User: The target is a bacterial DUF4242 domain-containing protein, and the binder is a nanobody.

Target sequence: MPKYIIERDIPGAGKLTPTELQGIAQKSCCILHEMGPSIQWLHSYVTGDKVYCIYIADSEQAIRDHAEKGGFPANRIEQITSIIDPTTGD

Starting nanobody: QVQLVESGGGLVQPGGSLRLSCAASGFSVSNYTMTWVRQAPGKGPEWIATIYKIGLLTYADSTKGRFTISRDNAKNTLYLQMTSLKPEDTALYYCARLSLEKSGPLEPDYRGPGTQVTVSS

The two are predicted to dock like this:
């Protein structure tokens, strides 16, 4: 299945507390469980006013369907073609 | 048929409090991410607070700690409780329904006409 990065404009995201982030994660997991194995959340990076989510999904539409169920924007969705890190140079 | 109608604005002294209401019709507020935005004369729109469909609350720095967003699903109404009001809070306040296809709370699907809040001695 393809891997995607999703950019979400969420003003104030960087001021969310660990408890608030836990609640969001729990709700997202419930939605993903309901949608089944065609979509999997790997992790997200939370910044000042944006959240960057990393997903594995059958299609971009599955990601948009999840966004609609959660009420979060999916401002930009891009397929990840490769990942590199310091070990790539080995 | 989507309509949003704000009320509760008015003239208030500095340090005062107001509660704004946003009555929604044609949709359930519980099914959408809802937001408050204000616009002062001669300025662009300023995001104030958002309540996400899943219940998450976020606030702008300028109003965090003074303003509280909430909703009453039974009354299909969004609220903004404002306290410790300052002259710089003077603006037209409107509620809006977030667009999932556009950039954030300043490009909503629908907005109301707004209610004027004036903070003056």
């Amino acid at each position: 299945m393809p891997k995607y990065i999703i950019e979400r404009d969420i003003p104030g995201a960087g001021k969310l507390t660990p408890t608030e982030l836990q609640g969001i994660a729990q709700k997202s997991c419930c939605i993903l469980h309901e949608m089944g194995p065609s979509i999997q959340w790997l992790h997200s990076y939370v910044t000042g006013d944006k959240v960057y989510c990393i997903y594995i999904a059958d299609s971009e539409q599955a990601i948009r369907d999840h966004a609609e169920k959660g009420g979060f924007p999916a401002n930009r969705i891009e397929q990840i073609t490769s990942i590199i890190d310091p070990t790539t140079g080995d | 048929q989507v309509q949003l109608v704000e009320s509760g604005g008015g003239l208030v002294q500095p340090g005062g409090s107001l509660r704004l209401s946003c009555a929604a019709s044609g949709f359930s507020v519980s099914n959408y991410t809802m937001t408050w935005v204000r616009q002062a004369p001669g300025k662009g729109p300023e995001w104030i607070a958002t309540i996400y469909k899943i219940g998450l609350l976020t606030y702008a720095d300028s109003t965090k700690g003074r303003f509280t967003i909430s909703r009453d699903n039974a009354k299909n109404t969004l609220y903004l409780q404002m306290t410790s009001l300052k002259p710089e809070d003077t603006a037209l306040y409107y509620c809006a329904r977030l667009s999932l296809e556009k950039s954030g709370p300043l490009e909503p699907d629908y907005r109301g006409p707004g209610t004027q809040v004036t903070v003056s001695s």

What is the site like?

Expert: It centres on target loops at Ile10–Gly12 and Gly71–Ala74, bordered by helices bearing hydrophobic Ile24 and charged Lys27, Arg64 and Glu68. All structures and binding changes here are computed, not measured. Each candidate is compared with the reference, the best design so far.

User: Would you expect K53P, L100N and S103L to destabilise the complex?

Expert: Yes, it is likely much less stable. In the reference, binder Lys53 hydrogen-bonds to the backbone of target Glu68 and Lys69, Leu100 rests against target Glu68, Gly71 and Phe72, and Ser103 is peripheral. Proline cannot donate those bonds and asparagine is less hydrophobic, but the candidate cannot be placed reliably enough to check either explanation.

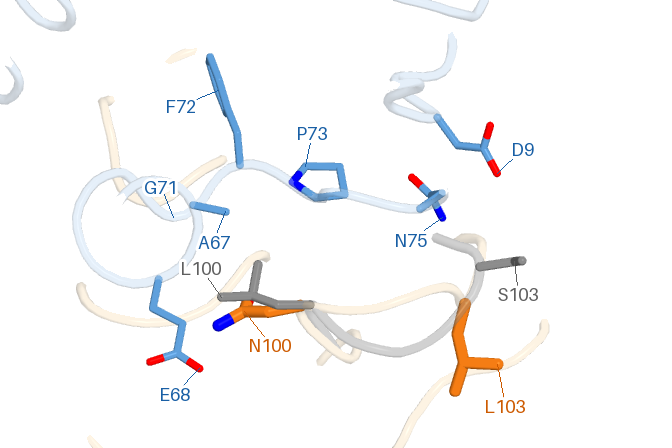
L100N and S103L near target Glu68, Phe72 and Asn75, with old side chains gray, new ones orange and target residues blue. Only one of the repeated predictions is pictured each time, with dashes for its possible hydrogen bonds; the discussion ignores those that don't recur across predictions.

User: How do Y52A, S103R and G104F change binding?

Expert: They are predicted to erode it severely. Binder Tyr52 lies against target Ile10 and Phe72, while Ser103 and Gly104 graze target Asn75. The new arrangement is uncertain; removing a ring from the hydrophobic patch and adding bulk to CDR3 could both hurt.

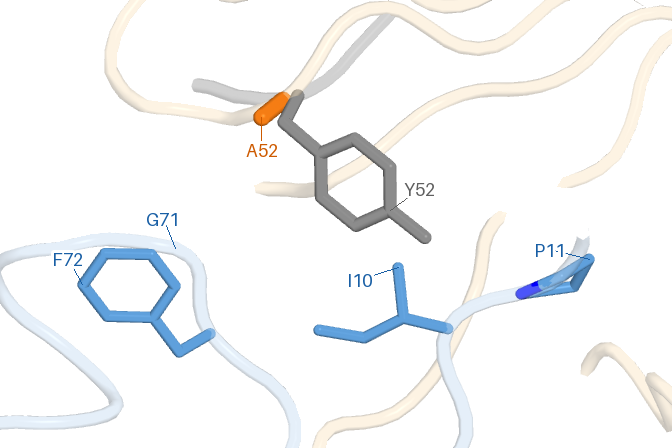
Y52A beside target Ile10, Pro11 and Phe72.

User: If built, would a candidate with I54T, T58F and L100N beat the reference?

Expert: Probably not; it should fall far short. No dependable binding geometry emerges. Binder Ile54, against target Ile24 and Phe72, turns polar, as does Leu100, while phenylalanine cannot reproduce Thr58's hydrogen bond to the target's Pro11 backbone.

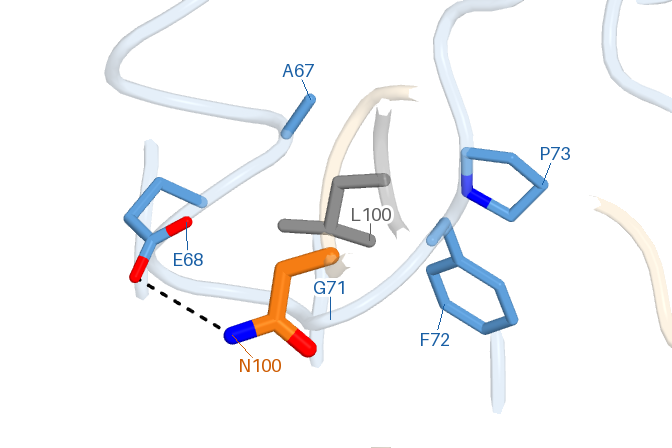
L100N beside target Glu68, Gly71 and Phe72.

User: Would T33A, L57I and K102Y destabilise the complex?

Expert: No, stability likely stays about the same, so the starting design remains the reference. The binder loses hydrogen bonds from Thr33 to target Gly71 and from the Lys102 backbone to target Asn75. Its new Tyr102 covers target Gly71, Phe72 and Pro73, perhaps compensating, while position 57 stays marginal.

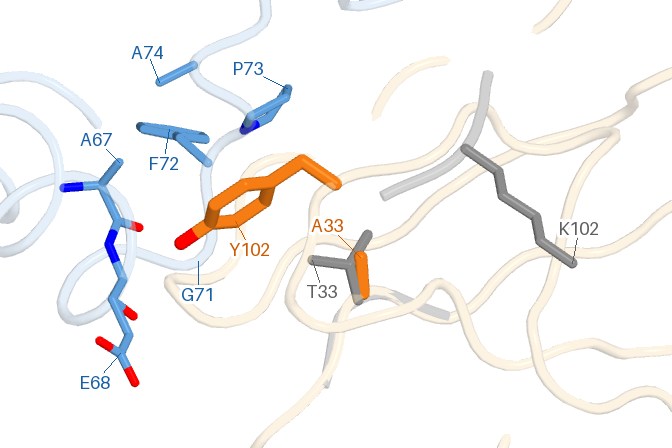
K102Y and T33A near target Gly71, Phe72 and Pro73, with the old binder laid onto the new pose.

User: Explain briefly how T33A, K102Y and P105Y change binding.

Expert: They boost predicted binding greatly, and this becomes the reference. Binder Pro105 lay against target Pro11, whereas Tyr105 meets target Asn75. The binder's Tyr102 backbone now bonds to target Arg64, Gly104 pairs backbones with target Ala74, and Leu106 reaches target Pro73, though Ala33 only brushes target Gly71. The previous candidate shared T33A and K102Y, suggesting that Tyr105 helps reseat CDR3, although that candidate also carried L57I.

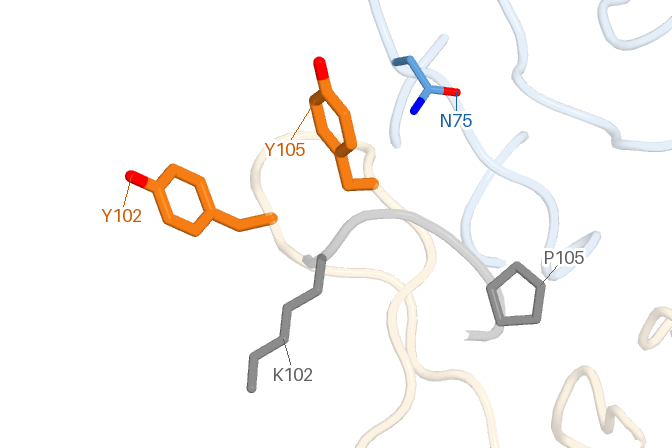
P105Y and K102Y with target Asn75, the old binder overlaid on the new pose.

User: Would a candidate with K53Y, L100I and Y102E outdo this reference?

Expert: Probably not; it is expected to bind far worse. These binder positions hold the target's Lys69 backbone, Ala67–Glu68 and Arg64, respectively. Tyrosine may fit poorly where lysine reached the backbone, but the new contacts are too uncertain to tell.

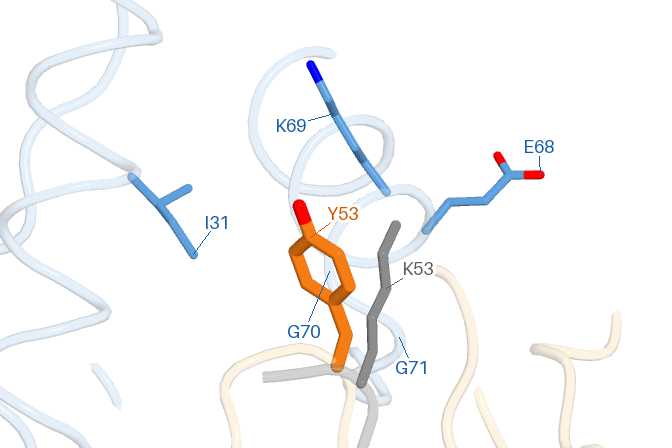
K53Y beside target Ile31 and Glu68–Gly71.

User: Would you expect K53D, S103E and Y105S to destabilise the complex?

Expert: Yes, likely by a lot. Binder Asp53 loses the bond to the target's Lys69 backbone, plausibly because a carboxylate cannot donate to a carbonyl. Ser105 only skims target Asn75, where tyrosine sat snugly, and Glu103 remains peripheral.

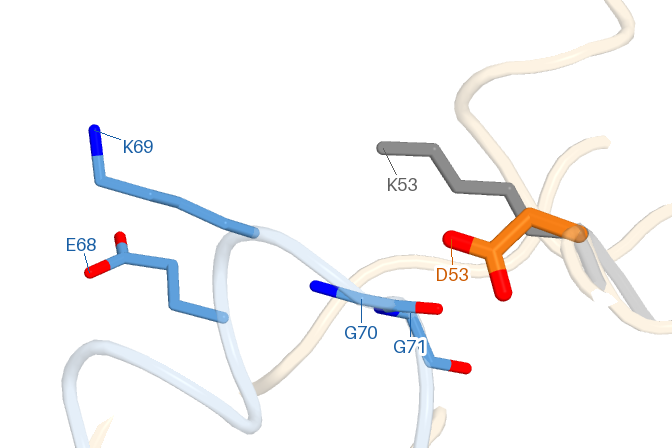
K53D beside target Glu68–Gly71.

User: What do G55D, L57K and E101Y do to binding?

Expert: They are predicted to boost it, and all are carried into the new reference. Binder Gly55 hardly reached target Ile24, whereas Asp55 forms a salt bridge with target Lys27. Position 57 still grazes target Leu16, and 101 still has no lasting contact. The charge pair is the likeliest explanation, though it is not tested alone.

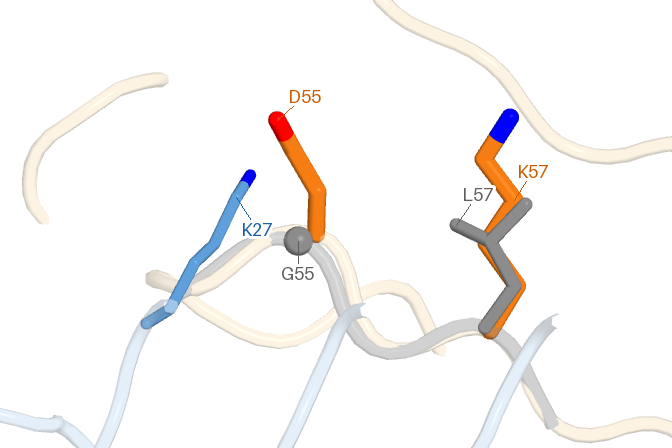
G55D and L57K with target Lys27.

User: Assuming K53D, I54W and Y105T were built in, would that beat the reference?

Expert: Probably not; predicted binding falls far short. Binder Asp53 loses the bond to target Lys69, and Thr105 scarcely reaches target Asn75. Trp54 keeps isoleucine's contact with target Lys27 and Phe72, but the neighbouring Asp55 salt bridge disappears, possibly disturbed by the larger ring.

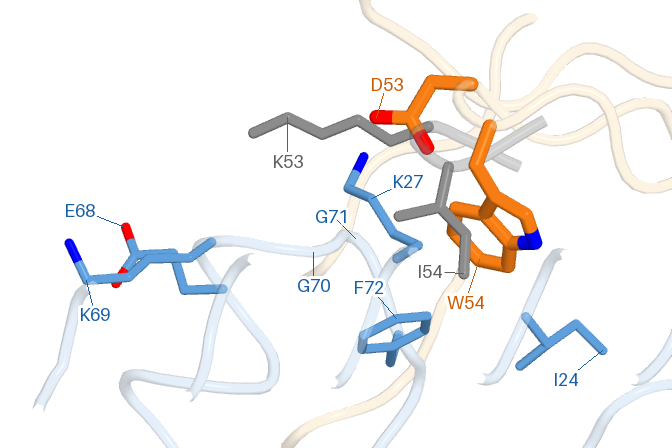
I54W and K53D near target Ile24, Lys27, Lys69 and Phe72.

User: Would L56Y, L100Y and L106Y make the complex less stable?

Expert: Yes, it is likely strongly destabilised. These binder leucines nestle against target Leu16 and Ile24, Ala67 and Glu68, and Pro73, respectively. Tyrosines may be too bulky, though there is no trustworthy pose to show it.

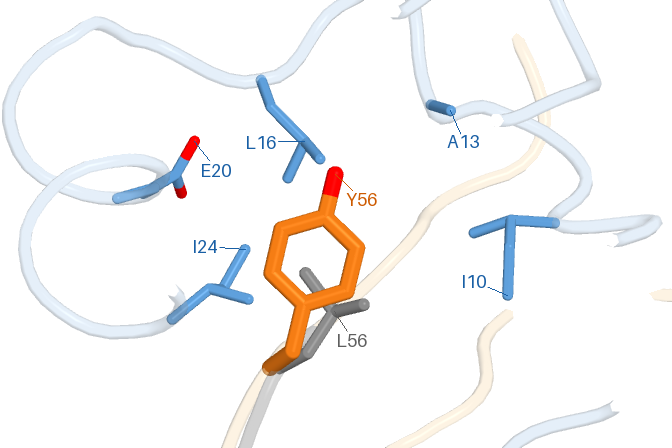
L56Y near target Leu16, Glu20 and Ile24, with the candidate laid onto the reference pose.

User: How is binding affected by I54L, L56W and Y102E?

Expert: It erodes sharply in the prediction. Binder Trp56 reaches target Ile10 and Phe72, but the pose shifts. Leu54 loses isoleucine's hold on target Lys27, Gly70 and Phe72, Glu102 leaves target Arg64, and the Asp55 salt bridge breaks. Shape may matter here as much as hydrophobicity.

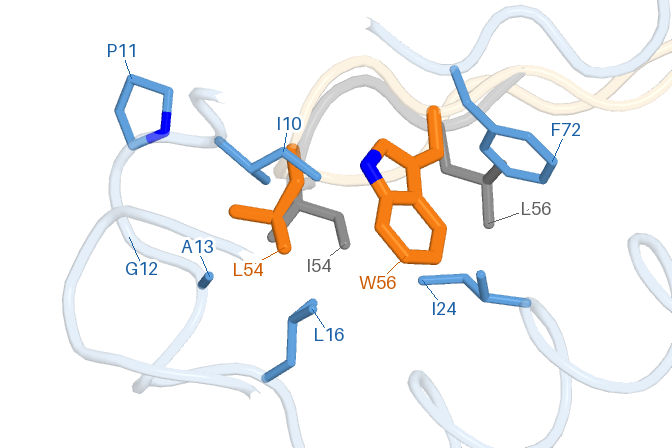
I54L and L56W near target Ile10, Ile24 and Phe72, with the old binder overlaid on the new pose.

User: Would a candidate with D55G, K57I and Y101G beat the reference?

Expert: Probably not; it is expected to fall short. Binder Gly55 cannot form the salt bridge to target Lys27, while 57 stays marginal and 101 unengaged. That supports a role for aspartate, although binder Tyr102 also loses its bond to target Arg64.

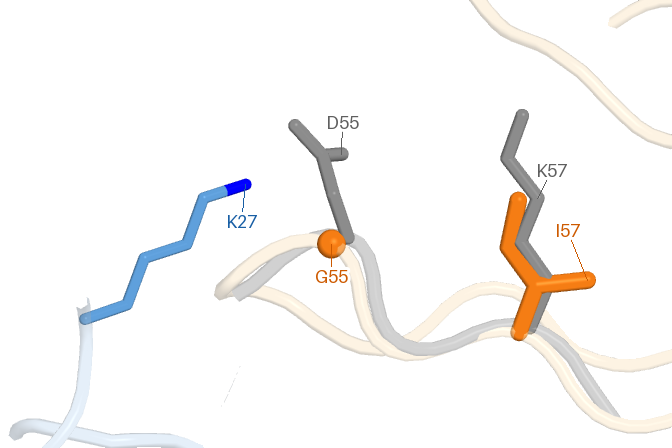
D55G and K57I with target Lys27.

User: Would you expect K53R, Y105S and L106Q to destabilise the complex?

Expert: Yes, likely severely. Binder Arg53 keeps the bond to the target's Lys69 backbone, and Gln106 still meets target Pro73. However, Ser105 nearly lets go of target Asn75, Leu100 leaves target Ala67 and Glu68, and Tyr102 loses its bond to target Arg64. The damage appears to lie mainly in CDR3.

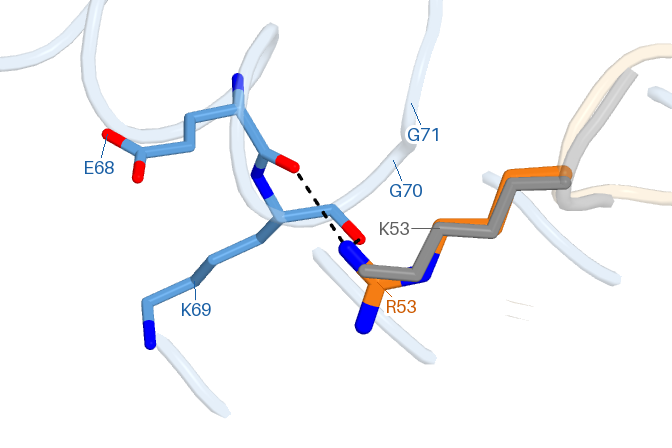
K53R beside target Glu68–Gly71.

User: How do I54W, L100F and L106E change binding?

Expert: They erode predicted binding greatly. Binder Phe100 gains a backbone bond to target Ala74, but Trp54 lacks isoleucine's contact with target Phe72, and Glu106 abandons target Pro73. As in the earlier Trp54 candidate, the Asp55 salt bridge is lost, which suggests crowding.

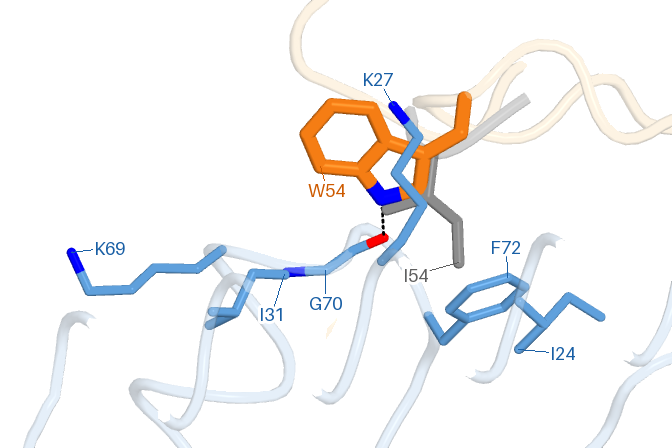
I54W near target Ile24, Lys27, Gly70 and Phe72.

User: If built, would a candidate with K53T, I54N and G104S surpass the reference?

Expert: Probably not; it should trail far behind. Its placement is unresolved. Binder Thr53 may be too short to reach the target's Lys69 backbone, Asn54 too polar for target Phe72, and Ser104 less able than glycine to pair with target Ala74.

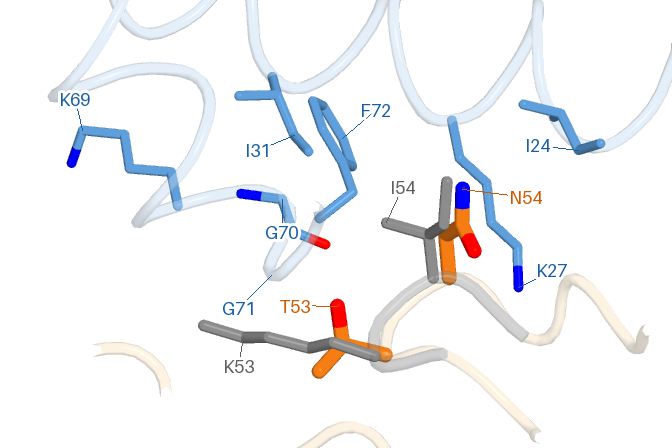
I54N and K53T near target Lys27, Lys69 and Phe72, with the candidate laid onto the reference pose.

User: Would D55G, K57A and Y101G destabilise the complex?

Expert: Yes, it is likely destabilised. The salt bridge to target Lys27 again vanishes, while binder Ala57 brushes target Leu16 and Gly101 stays unengaged. Alanine and isoleucine at 57 give similar outcomes, pointing to Asp55, though an indirect role for Tyr101 remains possible.

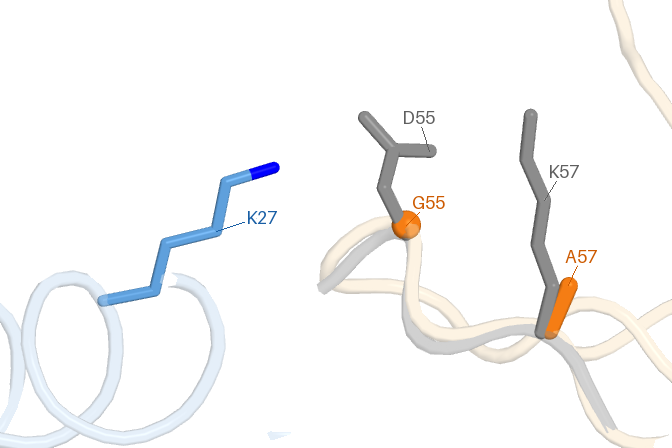
D55G and K57A with target Lys27.

User: Which design is best overall?

Expert: The one carrying T33A, G55D, L57K, E101Y, K102Y and P105Y. It is predicted to bind far better than the start, with a confidently modelled interface.

Final nanobody: QVQLVESGGGLVQPGGSLRLSCAASGFSVSNYAMTWVRQAPGKGPEWIATIYKIDLKTYADSTKGRFTISRDNAKNTLYLQMTSLKPEDTALYYCARLSLYYSGYLEPDYRGPGTQVTVSS

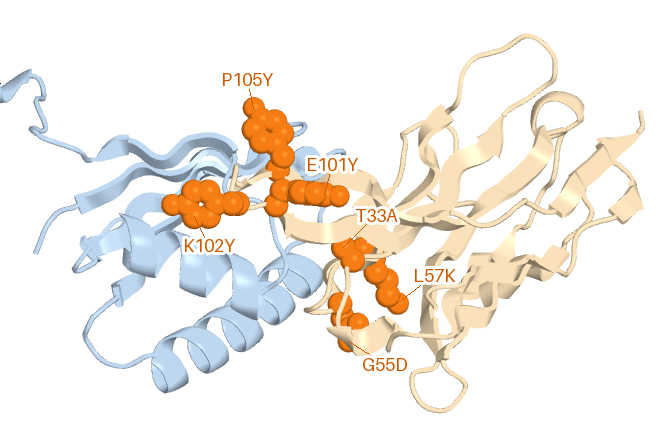
The final complex, with the target pale blue, the binder pale orange and side chains that differ from the start as orange spheres.

User: What does this target want from a binder?

Expert: In CDR2, the predictions favor a long hydrogen-bond donor at 53 for the target's Lys69 backbone, aspartate at 55 for target Lys27, and aliphatic Ile54 and Leu56 against target Phe72, Leu16 and Ile24. The binder's aromatic Trp47 and Tyr52 and hydrogen-bonding Thr58 hold the target's Ile10–Gly12 loop.

In CDR3, they favor leucines at 100 and 106 against target Ala67 and Pro73, tyrosines at 102 and 105 against target Arg64 and Asn75, and glycine at 104 beside target Ala74.

They argue against acidic or short residues at 53, bulky or polar replacements for Ile54 and those leucines, and small residues at 105. Because the mutations come in groups, each single-position preference remains an inference.